User: The target is a ParB/Sulfiredoxin domain-containing protein from Chryseobacterium, and the binder is a nanobody.

Target sequence: MKKTSSIFKKNPEKHDYPAAKDYLELIYDEQKTAGIIKKLTEATTIYKKCKDVFRASELPLLPRENKYVQEDLQKIKKEIKISPILLVRGNNKLIIADGYHRMCASYHLNEDLELPCRLV

Starting nanobody: QVQLQESGGGLVQAGGSLRLSCTYSGQDFDEYIMGWFRQAPGKERETVATIWVSINYKQYADAVKGRFTISRDNAKDTVYLEMNSLKPEDTAVYYCASLRWVSSSSSHLNWGQGTQVTVSS

The two are predicted to dock like this:
């Protein structure tokens, strides 16, 4: 069983924040989104079990055969580390601002896998 | 821009219905989150509804729940917004937007040119 540290980078990459911004702008206005992104860049990395993040977000699990889940699984197989998950507290559920496909890939490996996350 | 084309706007009386369409002309439609947004004069653009095309996962703004329905037609690379029980406060320019949301590649939020919806009292 692969460990979290062998699968994930310790910190998000620069391009993860623009991706999260684009997604959050589907939900919030530009000013609120900018504030959230700033908090995410300043947050410390914490660890959450993959299954708990899925349950809190209420998002479905994509199958292993999904193109982007497969790309993340292939990265893990090739020992190319993937980015932590960016999370935002919503009104009644957890919002995955970045990393949904990486979460799906992680779940297929081990639903109890600890995911590095930034949560604001 | 040229990849998103909205249609179906117009003038309708309060209580009426309209159906907006947004056709995506690029590749890989099922990899996108599509959405409808609206902007009334002097107000900020606000989210109306979104749909994750691949999994048919839909979200709605509170103001439109129960009245509006977002849907997709993957054969035509099109999303729809069925608007029922329209109110004057629904008057706005409605924009389609697309986001290719993937775990490790750059995303790009694209906007259509908008279609006017006017609801008269």
């Amino acid at each position: 069983m692969k460990k979290t540290s062998s699968i994930f980078k310790k910190n998000p990459e620069k391009h993860d924040y623009p991706a999260a911004k684009d997604y959050l702008e589907l939900i919030y206005d530009e000013q609120k989104t900018a504030g959230i992104i700033k908090k995410l860049t300043e947050a410390t990395t914490i660890y959450k079990k993959c299954k708990d993040v899925f349950r809190a977000s209420e998002l479905p699990l994509l199958p292993r055969e999904n193109k982007y889940v497969q790309e993340d699984l292939q990265k893990i197989k090739k020992e190319i580390k993937i980015s932590p998950i960016l999370l935002v507290r919503g009104n009644n559920k957890l919002i995955i601002a970045d990393g949904y496909h990486r979460m799906c890939a992680s779940y297929h490996l081990n639903e109890d896998l600890e995911l590095p996350c930034r949560l604001v | 821009q040229v990849q998103l084309q909205e249609s179906g706007g117009g003038l309708v009386q309060a209580g009426g219905s309209l159906r907006l369409s947004c056709t995506y002309s690029g590749q890989d439609f099922d990899e996108y989150i599509m959405g409808w947004f609206r902007q009334a004069p002097g107000k900020e653009r606000e989210t109306v509804a979104t749909i994750w095309v691949s999994i048919n996962y839909k979200q709605y703004a509170d103001a439109v729940k129960g009245r509006f329905t977002i849907s997709r037609d993957n054969a035509k690379d099109t999303v729809y917004l069925e608007m029922n029980s329209l109110k004057p406060e629904d008057t706005a320019v409605y924009y389609c937007a697309s986001l290719r949301w993937v775990s490790s590649s750059s995303s790009h939020l694209n906007w259509g040119q908008g279609t006017q919806v006017t609801v008269s009292s």

Where do they meet?

Reply: At a mostly helical site. The nanobody's I33, F37, L99 and L109 gather around target L26, its CDR2 lies against target Y23, L59, L62 and Y100, and its CDR1 reaches target K67 and Y68. CDR3 also touches target D22, Y68, Y100 and H101. Numbering is sequential along each chain, with no antibody scheme. All structures and effects on binding here are computed, not measured.

User: The nanobody's S104, in CDR3, only grazes target H15. Is S104Q predicted to be harmful or helpful to the complex?

Reply: Neither; it is roughly neutral, so the starting sequence remains the working design. The glutamine finds no steady partner, which suggests this position contributes little.

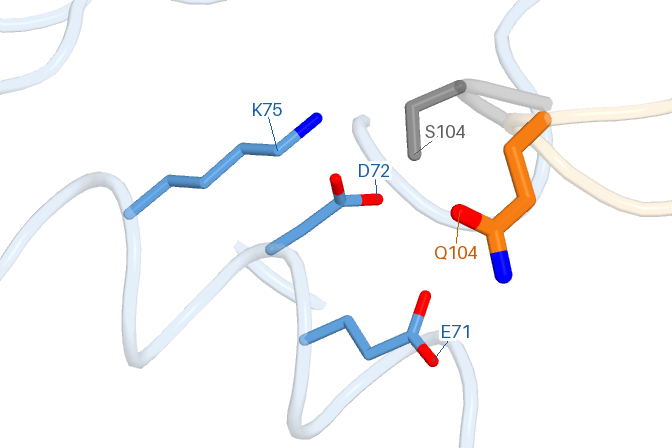
S104Q near target E71, D72 and K75, with the old side chain gray, the new one orange and target residues blue. Each close-up shows one of several predicted models, with close polar atoms joined by dashes; the text goes by what most predictions agree on, which may be fewer bonds.

User: S107 in CDR3 hydrogen-bonds to target D22. Is binding impaired by S107N?

Reply: No, predicted binding is preserved, though the change is not kept. The asparagine rests against D22 without the hydrogen bond, and nanobody S105 now meets target H15, perhaps offsetting the loss.

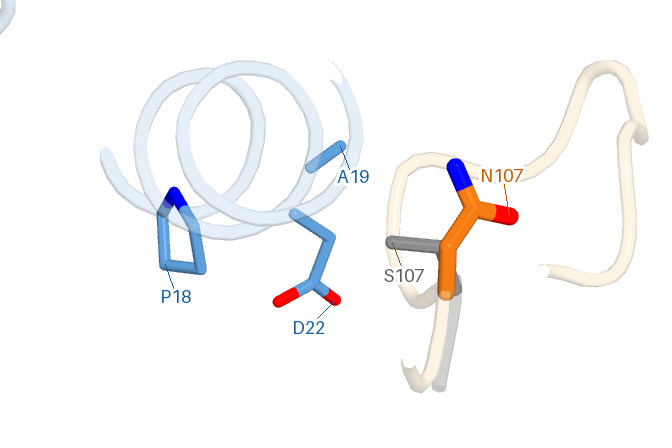
S107N with target P18, A19 and D22.

User: S103 in CDR3 lies against target H101. Describe the change in predicted affinity resulting from S103G.

Reply: Predicted affinity holds steady, and serine stays. Glycine only brushes target Y68 and H101, so the serine side chain seems dispensable in this design.

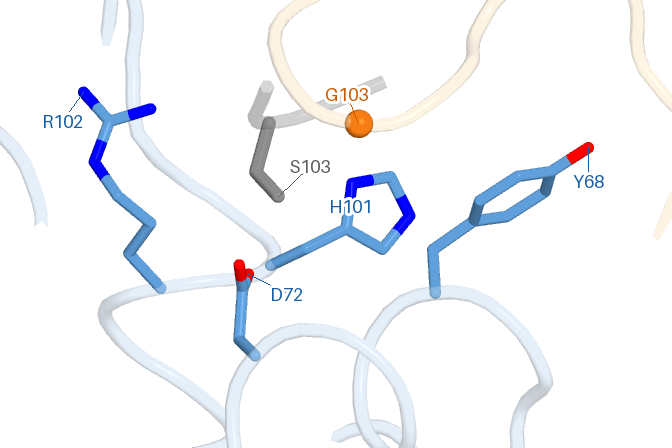
S103G with target Y68, D72, H101 and R102.

User: In CDR3, L99 contacts target D22, Y23 and L26, while L109 contacts target D22, E25 and L26. What is the expected affinity change for the mutant with L99I and L109I?

Reply: A large decrease, so both leucines stay. The nanobody can no longer be placed on the target with confidence. Isoleucine branches closer to the backbone and may fit poorly around L26, but neither change can be blamed individually.

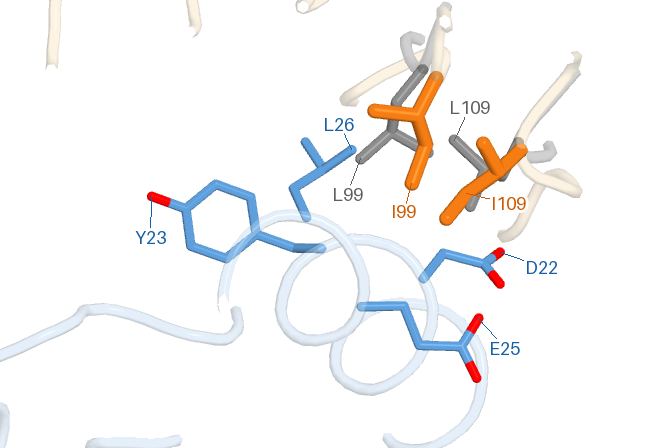
L99I and L109I with target D22, Y23, E25 and L26.

User: E31 in CDR1 forms a salt bridge with target K67, and both hydrogen-bonds to and leans on target Y68. Does E31D make the nanobody stick better?

Reply: Yes, it improves predicted binding and enters the working design. Aspartate makes the same interactions, so the contacts alone do not explain the gain. Its shorter side chain may hold the charge in place with less flexibility to lose.

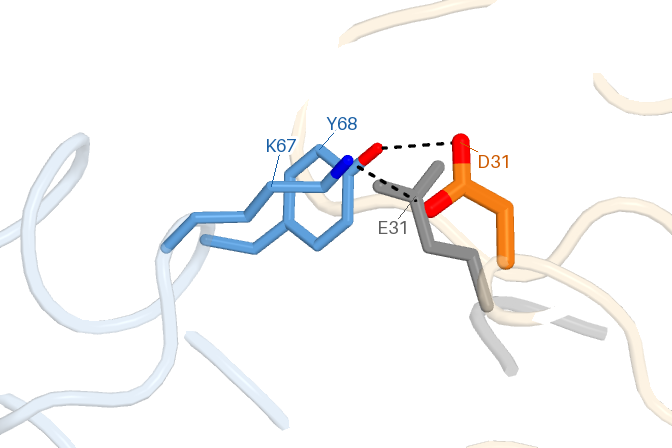
E31D with target K67 and Y68.

User: In this working design, S103 touches target Y68 and H101 and hydrogen-bonds to target D72. Assess whether the S103Y mutant is likely to gain or lose affinity.

Reply: It is likely to lose affinity and is set aside. Tyrosine gives up those contacts and merely skims target E71. Since glycine is tolerated in the starting design, the ring's bulk is a likelier cause than the loss of serine.

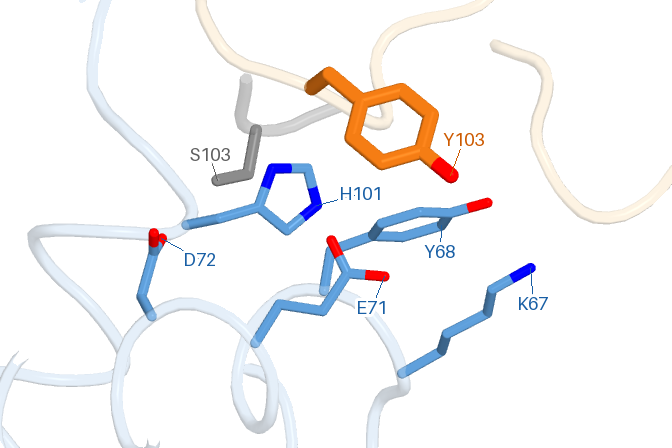
S103Y with target K67, Y68, E71, D72 and H101.

User: In CDR3, R100 grazes target Y68 and V102 sits against it. Are R100H and V102P together harmful or helpful?

Reply: Helpful, by prediction, and both join the working design. Histidine still only grazes Y68, while proline contacts both Y68 and target H101. Nanobody S103 shifts from H101 to target A19. Proline restricts the backbone and may set the loop in a favorable shape, though this pair cannot show which change deserves credit.

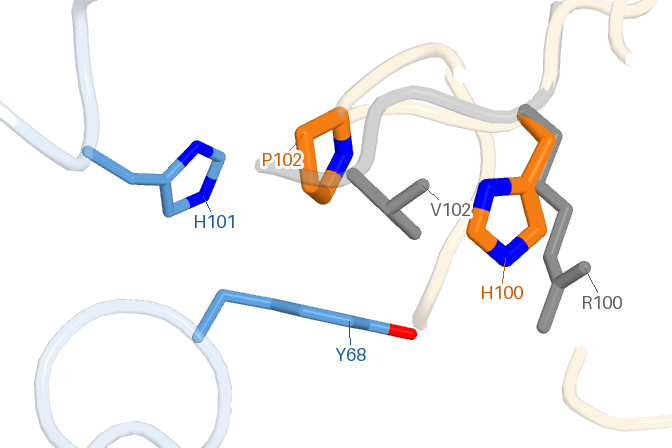
R100H and V102P with target Y68 and H101.

User: The nanobody's D31 holds its salt bridge to target K67 and hydrogen bond to target Y68, and S103 rests on target A19. Is binding impaired by D31S with S103N?

Reply: Yes, predicted binding is impaired, and neither is kept. Serine loses both bonds and scarcely reaches Y68. Asparagine still meets A19, and nanobody H100 settles against Y68. Losing the charge pair is a plausible cause, but the asparagine may also contribute.

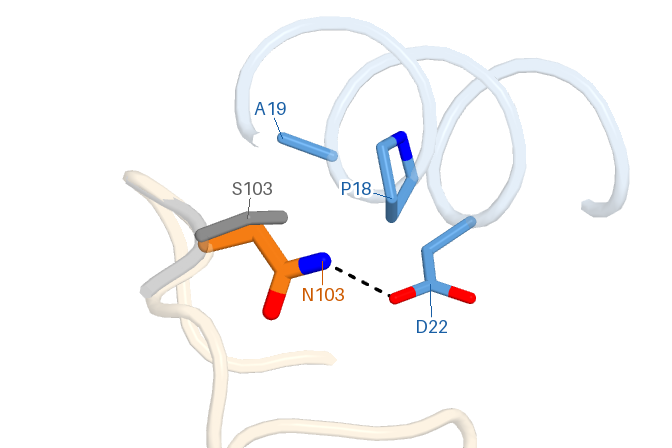
S103N with target P18, A19 and D22.

User: The nanobody's P102 lies against target Y68 and H101. Describe what P102N does to predicted affinity.

Reply: It falls, so proline stays. Asparagine keeps Y68 but loses H101. Its neighbors shift too: nanobody W101 trades target Y23 for L62, and S103 leaves target A19 to hydrogen-bond with target D98. This suggests that proline positions the surrounding loop.

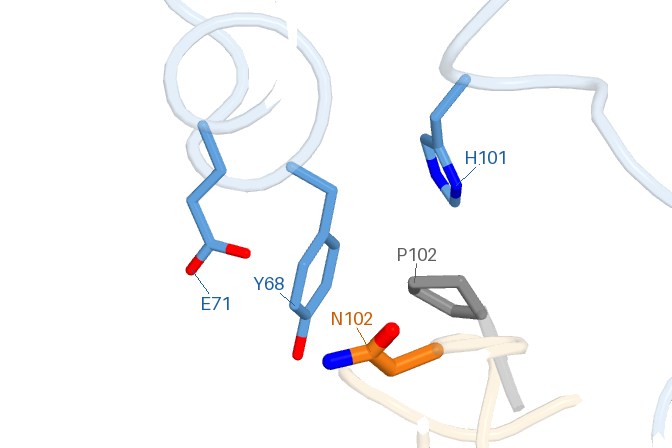
P102N with target Y68, E71 and H101.

User: The nanobody's S103 touches target A19, and its L109 touches target E25 and L26. What affinity change is expected for S103R with L109F?

Reply: A decrease, leaving the working design as it is. Arginine hardly reaches A19, while phenylalanine retains E25 and L26 and adds target D22. Either larger side chain could be a poor fit despite that added contact; the pair does not separate them.

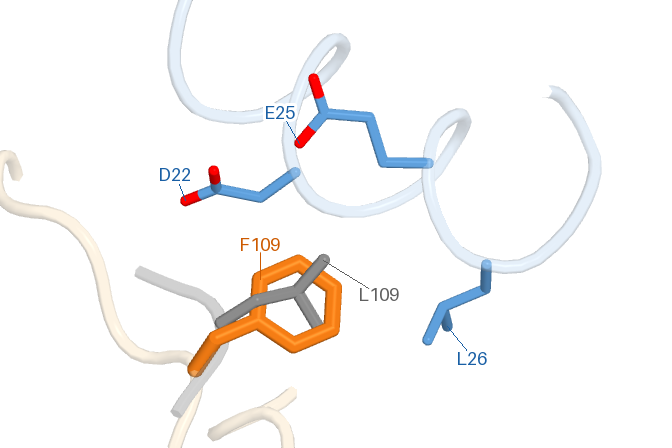
L109F with target D22, E25 and L26.

User: Returning to P102, against target Y68 and H101, does P102M make the nanobody stick better?

Reply: No, it makes predicted binding much worse and is dropped. Methionine keeps only Y68, while nanobody W101 loses target Y23 and S103 loses target A19. Polar asparagine shows the same losses, so hydrophobicity alone apparently cannot replace proline's ring.

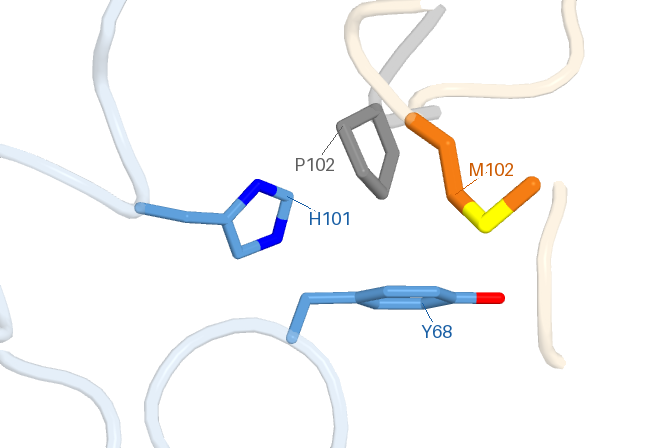
P102M with target Y68 and H101.

User: W101 in CDR3 contacts target Y23, Y100 and H101, beside P102 on target Y68 and H101. Assess whether W101Y with P102V is likely to gain or lose affinity.

Reply: It is likely to lose a great deal, and the pair is not kept. Tyrosine touches only H101, valine only Y68, and nanobody S103 comes away from target A19. The smaller aromatic ring, a looser backbone or both could be responsible.

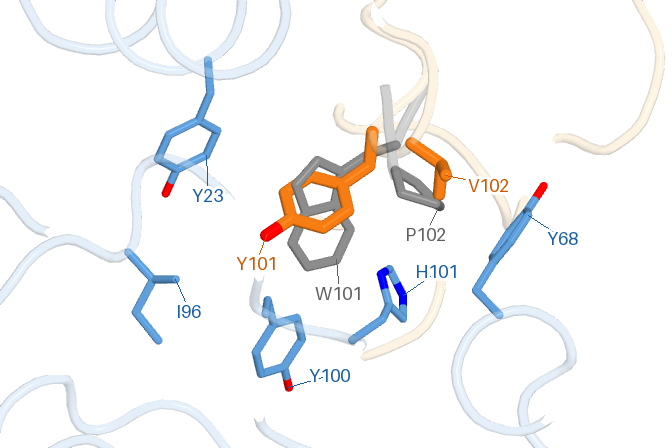
W101Y and P102V with target Y23, Y68, I96, Y100 and H101.

User: With W101 again on target Y23, Y100 and H101, is W101Y alone harmful or helpful?

Reply: Helpful in the prediction, and it enters the working design. With proline beside it, tyrosine keeps all those partners. The contacts do not explain the gain, though a smaller ring may sit more comfortably. This mutant differs from the previous one only at position 102, which ties that large loss to replacing proline with valine next to this tyrosine.

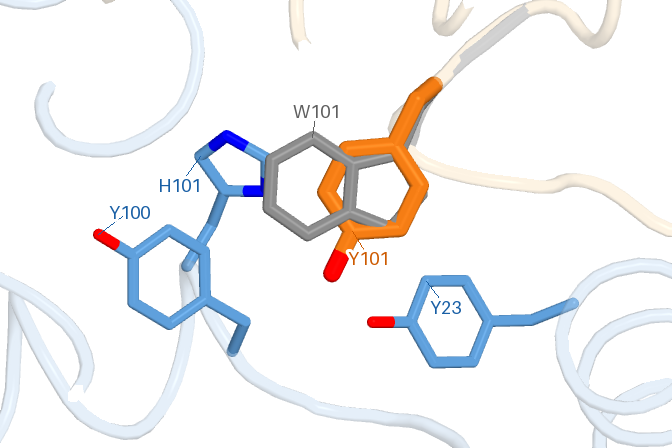
W101Y with target Y23, Y100 and H101.

User: The nanobody's L109 rests against target E25 and L26. Is binding impaired by L109G?

Reply: Yes, predicted binding is severely impaired, so leucine stays. Glycine makes no lasting contact, probably leaving part of the hydrophobic patch around L26 uncovered.

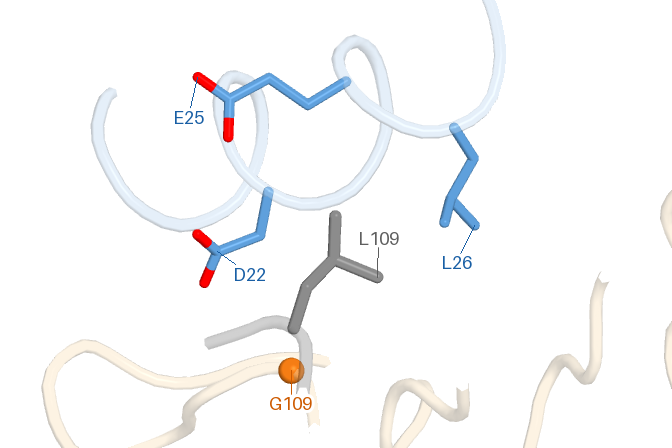
L109G with target D22, E25 and L26.

User: The nanobody's Y101 sits among target Y23, Y100 and H101. Describe the change in predicted affinity from Y101G.

Reply: It falls sharply, and tyrosine is retained. Glycine has no stable contact with the target, and nanobody S103 loses target A19, although L99 picks up target Y23. Removing the ring likely leaves a gap in this aromatic cluster and loosens the loop.

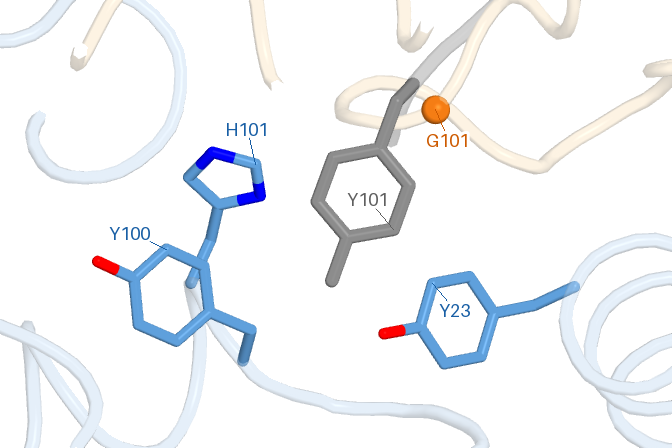
Y101G with target Y23, Y100 and H101.

User: Which design comes out best overall?

Reply: The one carrying E31D, R100H, W101Y and V102P. Its predicted binding is far better than the starting nanobody's, and its interface is modelled with confidence.

Final sequence: QVQLQESGGGLVQAGGSLRLSCTYSGQDFDDYIMGWFRQAPGKERETVATIWVSINYKQYADAVKGRFTISRDNAKDTVYLEMNSLKPEDTAVYYCASLHYPSSSSSHLNWGQGTQVTVSS

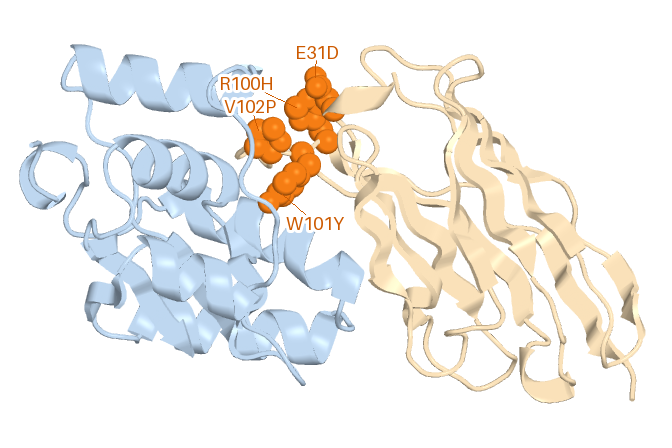
The whole final complex, with the target pale blue, the nanobody pale orange and side chains that differ from the start as orange spheres.

User: What does this target want from a binder?

Reply: The predictions favor an aromatic ring at nanobody position 101 against target Y23, Y100 and H101, with tyrosine preferred over tryptophan when proline follows. That proline at 102 meets target Y68 and H101 and appears to organize the loop. Position 31 favors an acid, preferably aspartate, facing target K67 and Y68. Leucines at 99 and 109 suit the patch around target L26, although 99 is never changed alone. The nanobody's I33, F37 and T47 complete that patch, and its CDR2 covers target L59 and L62 and hydrogen-bonds to target K93, but these positions are untested.

The changes tried at 104 and 107 make little predicted difference, and the separate value of histidine at 100 is unknown. The predictions favor keeping 103 small, and avoiding glycine at 101 or 109, paired isoleucines at 99 and 109, and replacement of the proline at 102.